Researcher: The target is the minor capsid protein from Streptococcus.

Target sequence: MIDKRMLVDTAIIKKRIGIDEWGKETFGGDLYIDPCRFDESTSHVQSQKSGKSKNRTDQFAGVLYIDTDYCNFEIDRSYIDGKLIVDNQEYIIVKIIPNRHPISKRILTYEIEVI

Starting nanobody, numbered sequentially: EVQLVESGGGVVQPGGSLRLSCAASGFLFRNQPLYWYRQAAGIERELIASIGYNDILKYVDSVKGRFTISRDNSENTMYLQMNSLRAEDTGLYYCAKLLSGVIVDVDNPPLEFLVWGQGTLVTVSS

Folding the sequences together gives this model.
């Protein structure tokens, strides 16, 4: 669970459902999430590259944090390559990390990495 | 807790003007998709105007050029300026916002996926 004082953003997520005859991607309906938290990376990867970790992660534009108290819809791997819209900017979803309760296995939060 | 409170309704003659307000609290107002609906007697609520998450304004054809939607993020208030009012504009006017965690067409959401205010009555009569 995320402290709700940290949830200061609103986001829309769209699933990529296909490619039209002109090669343009098409997207499904708008998954609306309010509130949530989006941390835009200006140097997150650089701070994570401390001398203790040799496996540097790819540079991402940011991470969306969703508390499932505000999103009962299950976001699965089919949302990879989907679109995130936040702060009037569009991003591509590249990774979805569900964080589960260790006993009940209920998903408590999502971390969604975007480029 | 989400609250939407409409005000500014009243009785006006045809050709007159009214400005409706929607005071909002309990959610992040900035960049929200927000909506004005109206409901005439015996009819379902109809979407008449919206302001999108990117501030794109949309209107139904019957109100284009007469109604203007706007918002003031510093006051957490959305407005509907209604000019050149007609008898067919009579009805209850509602502001609305989306429920979180739903998949919708943000430009035309199903009514069941909206959070509603109490409504404000507009009567246009001679």

Modeller: All structures and binding changes here are computed predictions, not measurements.

Researcher: What does Y53L+V102Y do to the interaction?

Modeller: It tightens the predicted interaction. In CDR2, Leu53 keeps the tyrosine's contacts with target Ile12 and Ile85 and adds Thr10 and Ala11, a largely nonpolar patch suited to leucine. In CDR3, Tyr102 gives up valine's backbone hydrogen bond to target Tyr32 but lies against target Asn72 and bonds to it. Binder Gly101 also gains a backbone bond to target Phe73. Either edit could be responsible, and both enter the parent sequence.

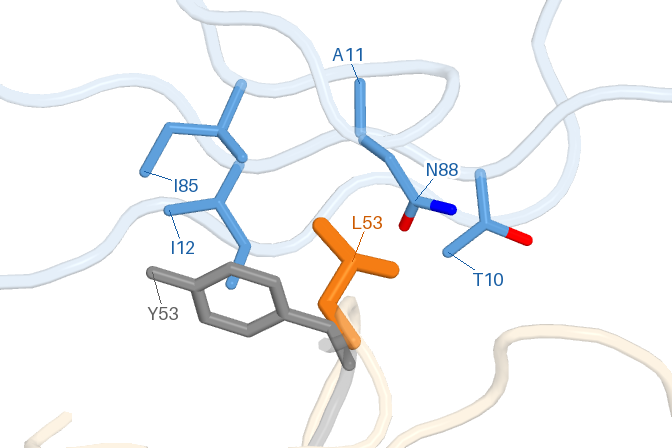
Y53L beside target Thr10, Ala11, Ile12 and Ile85, with the old side chain gray, the new one orange and target residues blue. Throughout, dashed lines are the polar contacts of just the one model drawn; a bond that most other predictions lack is treated as absent in the text.

Researcher: Does Q32S+N54G leave binding intact?

Modeller: Yes, and predicted binding improves. In CDR1, the shorter Ser32 keeps glutamine's hydrogen bonds to target Tyr32 and Asp34, though not Thr10. Gly54 bonds through its backbone to target Asn88, which asparagine only rested against, and binder Leu28 gains contact with target Thr10 and Pro35. Smaller side chains may let these loops settle closer. Both edits are kept.

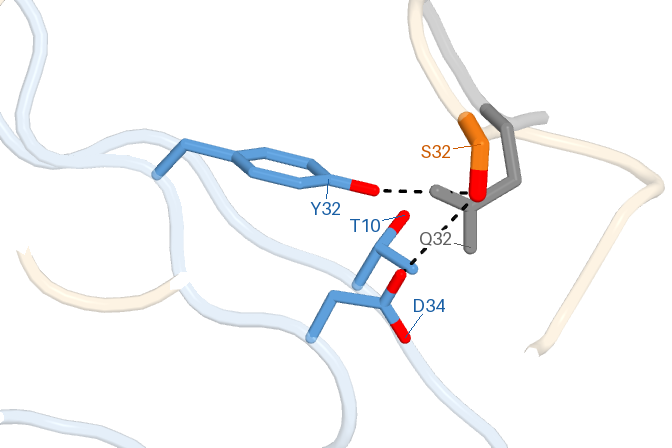
Q32S with target Thr10, Tyr32 and Asp34.

Researcher: Is complex formation favoured or disfavoured by G54S+V104Y?

Modeller: Strongly disfavoured in the prediction. Ser54 still hydrogen-bonds to target Asn88, while Tyr104 keeps valine's backbone bond to target Asp30 and adds contact with Tyr32. These contacts don't explain the drop. The parent sequence stays.

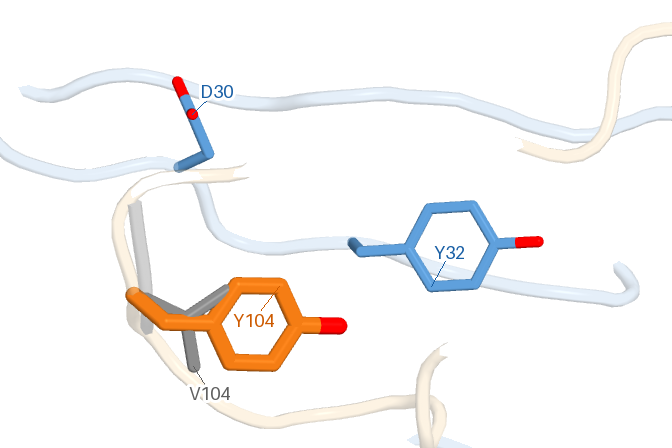
V104Y with target Asp30 and Tyr32.

Researcher: How does F29S+G54D affect the interaction?

Modeller: It loosens the modelled interaction, so neither edit is kept. Ser29 hydrogen-bonds to target Asp34, where phenylalanine had no steady contact, but binder Leu28 loses target Val8, Asp9 and Thr10. Asp54 touches target Asn88 without glycine's backbone bond. These losses may outweigh the gains, which include binder Phe27 meeting target Leu7.

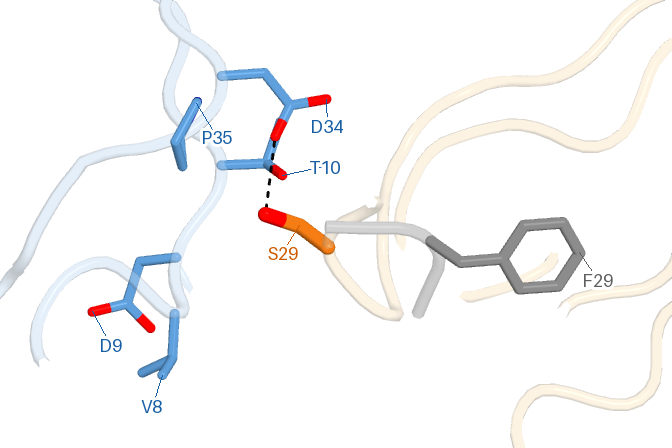
F29S near target Val8, Asp9, Thr10 and Asp34, with the old binder laid onto the new pose.

Researcher: Does binding survive R30L+S100I?

Modeller: Predicted binding is badly impaired, and the variant cannot be placed reliably. In the parent sequence, Arg30 only grazes target Val8 and Asp87, whereas Ser100 hydrogen-bonds to the backbone of target Asp34 and Tyr70. Isoleucine is bulkier and has no hydroxyl, making S100I the likelier cause. Both edits are dropped.

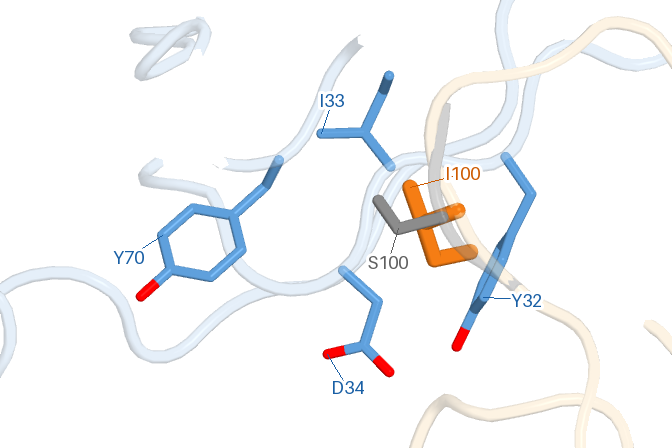
S100I laid onto the parent sequence's pose, near target Tyr32, Ile33, Asp34 and Tyr70.

Researcher: Does S100Y+V104R favour or disfavour the complex?

Modeller: It heavily disfavours the computed complex and is discarded. No dependable arrangement emerges, so the new contacts are unknown. Tyrosine's hydroxyl probably sits too far out to replace that of binder Ser100. Arginine also replaces Val104, whose backbone pairs with target Asp30, so the blame may be shared.

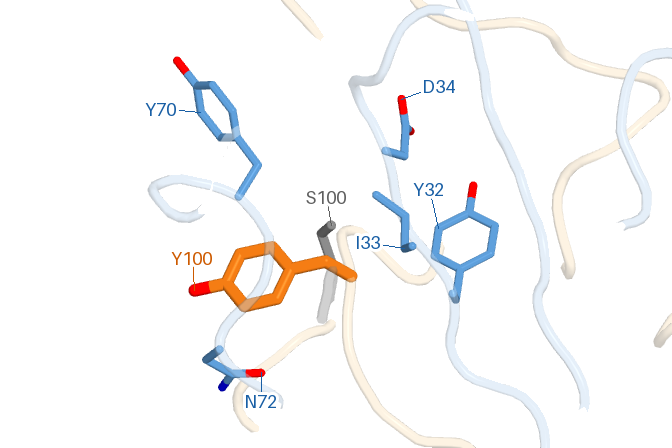
S100Y with target Tyr32, Asp34, Tyr70 and Asn72.

Researcher: What does L99H+I103M do?

Modeller: It greatly loosens the predicted interaction, and the parent sequence stands. His99, like leucine, only brushes target Tyr32. Met103 keeps isoleucine's contacts with target Gly29, Leu31 and Phe73 and extends to Asp30 and Tyr79. The wider contact doesn't account for the loss, and either edit could be at fault.

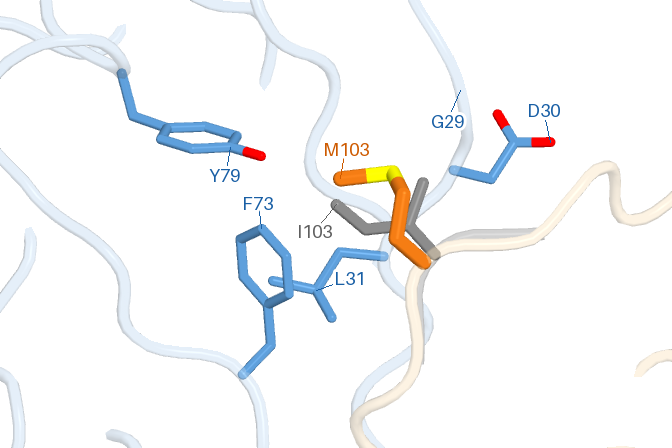
I103M with target Gly29, Asp30, Leu31, Phe73 and Tyr79.

Researcher: Is binding intact after S100Y+G101L?

Modeller: No, modelled binding is severely impaired, with no trustworthy placement. In the parent sequence, Gly101 makes backbone bonds with target Tyr32, Asn72 and Phe73, right beside the bonds from binder Ser100. Such a close approach probably leaves little room for large side chains. Neither edit stays.

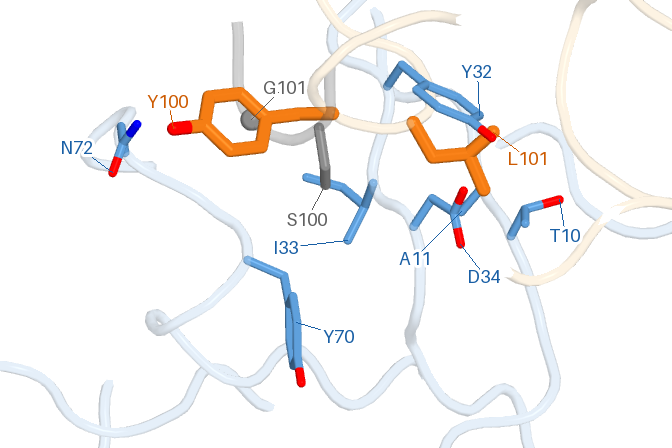
S100Y+G101L laid onto the parent sequence's pose, near target Tyr32, Asp34, Tyr70 and Asn72.

Researcher: Is complex formation favoured or disfavoured by L34M+I103L?

Modeller: Neither; predicted formation is essentially unaffected. Binder position 34 has no steady target contact either way. Leu103 keeps target Gly29 and Phe73 and trades Leu31 for Asp30, suggesting that a similar branched hydrophobe can serve here. The parent sequence is retained.

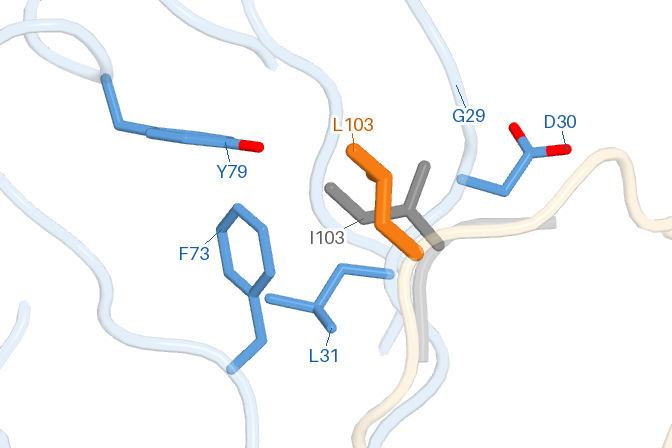
I103L with target Gly29, Asp30, Leu31 and Phe73.

Researcher: What happens to the interaction with P33N+S100R?

Modeller: It is predicted to loosen sharply, leaving the binding geometry uncertain, so the variant is dropped. The edits remove Pro33, which rests on target Tyr32, and the hydrogen-bonding Ser100. Arginine might seem a good partner for target Asp34, but serine bonds to that residue's backbone, where small size may matter more than charge.

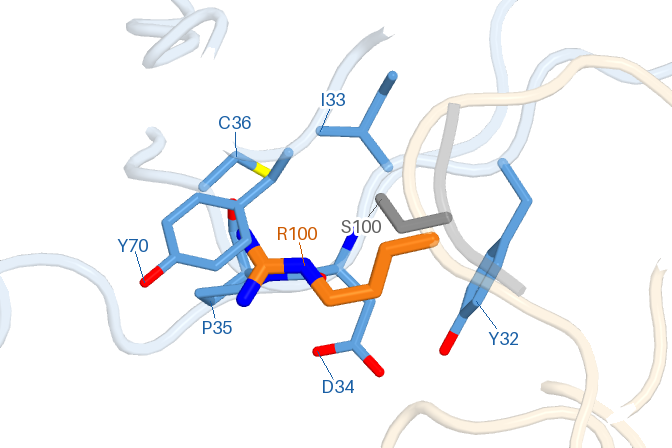
S100R laid onto the parent sequence's pose, near target Tyr32, Asp34, Pro35 and Tyr70.

Researcher: Does P33L+L99Q leave binding intact?

Modeller: Yes, and computed binding improves. Leu33 keeps proline's contact with target Tyr32 and adds a backbone hydrogen bond to it, while Gln99 remains as peripheral as leucine was. Binder Asn31 gains a backbone bond to target Thr10, and binder Leu53 and Ser100 settle against target Thr10 and Tyr70 respectively, although binder Leu28 loses some contact. Replacing proline frees a backbone NH and may let CDR1 adjust, but that edit isn't isolated. Both join the parent sequence.

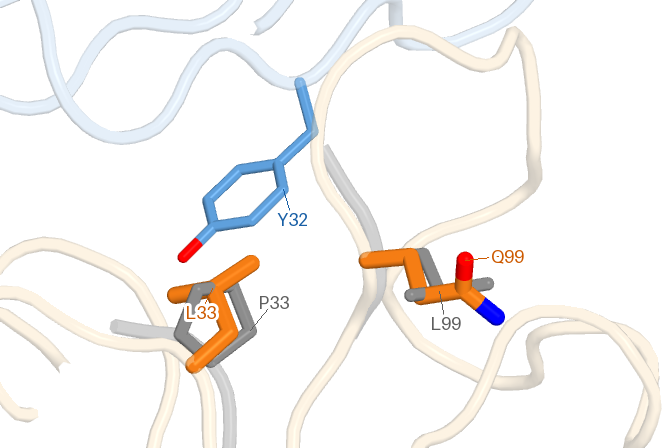
P33L+L99Q with target Tyr32.

Researcher: Is the complex favoured or disfavoured by N31Y+Y102R?

Modeller: Disfavoured, as modelled. Tyr31 keeps the backbone bond to target Thr10 but loses asparagine's bond to the backbone of target Val8. Arg102 only skims the surface where tyrosine lay against target Asn72 and bonded to it. Either loss could matter, and neither edit is kept.

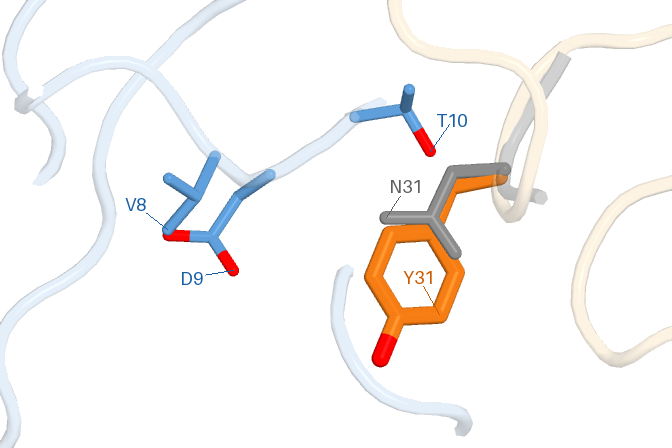
N31Y with target Val8, Asp9 and Thr10.

Researcher: What does L28I+G101Y do to the interaction?

Modeller: It loosens the predicted interaction greatly. Ile28 only grazes target Val8, where leucine sat firmly. Tyr101 makes new contacts around target Ile33, Pro35, Tyr70 and Cys71, but loses glycine's backbone bonds to target Asn72 and Phe73. Binder Tyr102 loses its bond to Asn72 too, suggesting that the added ring displaces the loop. The variant is set aside.

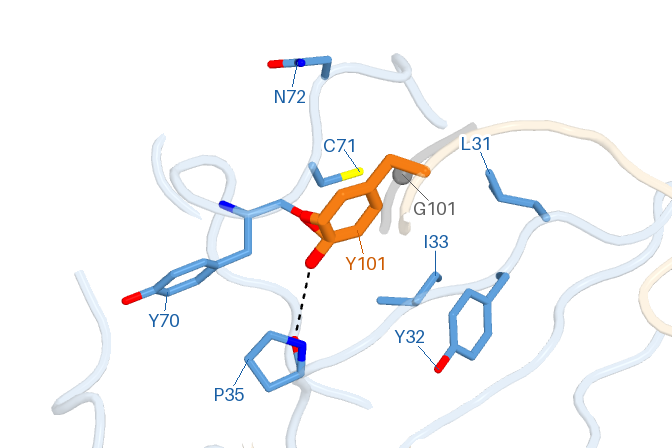
G101Y with target Tyr32, Ile33, Pro35, Tyr70, Cys71 and Asn72.

Researcher: Does binding hold with N31Y+V104A?

Modeller: No, expected binding falls steeply, and the parent sequence stays. Tyr31 touches target Thr10 without asparagine's hydrogen bonds, and Ala104 loses the backbone pairing with target Asp30. Valine's preference for an extended backbone may support that pairing, although Tyr104 kept it and its variant still fared poorly.

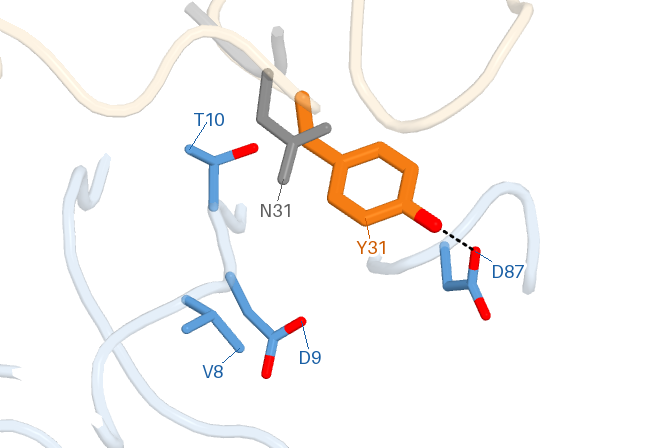
N31Y with target Val8, Asp9, Thr10 and Asp87.

Researcher: Is complex formation favoured or disfavoured by N31H+I103S?

Modeller: Disfavoured in the prediction. His31 loses the bonds to target Val8 and Thr10. Small, polar Ser103 keeps target Leu31 but no longer reaches Gly29 or Phe73, probably sacrificing hydrophobic contact. Neither edit is carried forward.

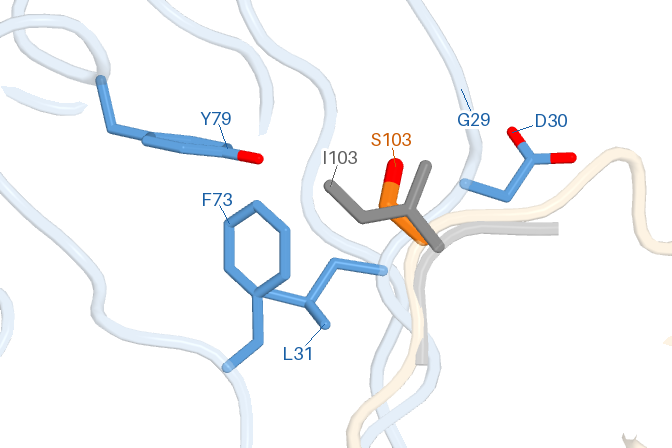
I103S with target Gly29, Leu31 and Phe73.

Researcher: Which design is best overall?

Modeller: The one carrying Q32S+P33L+Y53L+N54G+L99Q+V102Y, whose predicted binding is far better than the starting nanobody's.

Final sequence: EVQLVESGGGVVQPGGSLRLSCAASGFLFRNSLLYWYRQAAGIERELIASIGLGDILKYVDSVKGRFTISRDNSENTMYLQMNSLRAEDTGLYYCAKLQSGYIVDVDNPPLEFLVWGQGTLVTVSS

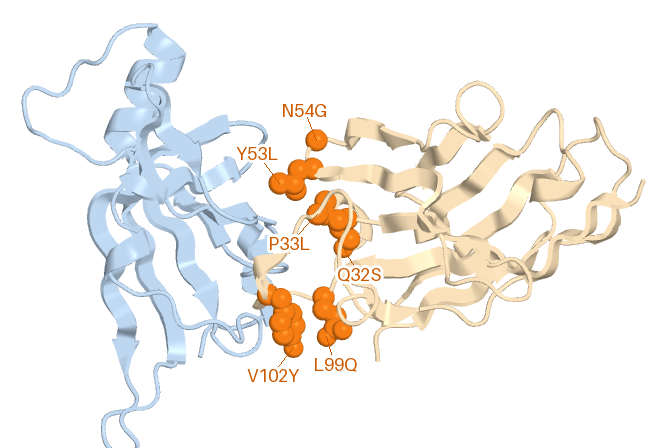
The final complex, with the target pale blue, the binder pale orange and side chains that differ from the start as orange spheres.

Researcher: What does this target want from a binder?

Modeller: The predictions favour a CDR3 lying close along the target's backbone. That means a small hydrogen-bonding serine at 100 against target Asp34 and Tyr70, glycine at 101 pairing with target Tyr32, Asn72 and Phe73, and tyrosine at 102 on target Asn72. They also favour isoleucine or leucine at 103 by target Phe73, and valine at 104 beside target Asp30. Binder Lys97 forms a salt bridge with target Asp34, though no edit tests it.

In the other loops, they favour short polar residues at 31 and 32, bonding to target Val8, Thr10 and Asp34, with leucine at 33 on target Tyr32, leucine at 53 on target Ile12 and Ile85, and glycine at 54.

The predictions argue against bulk at 100 or 101, rings at 31 and replacing Val104. Because the edits come in pairs, each preference is an inference, but added contact repeatedly fails to make up for lost backbone hydrogen bonds.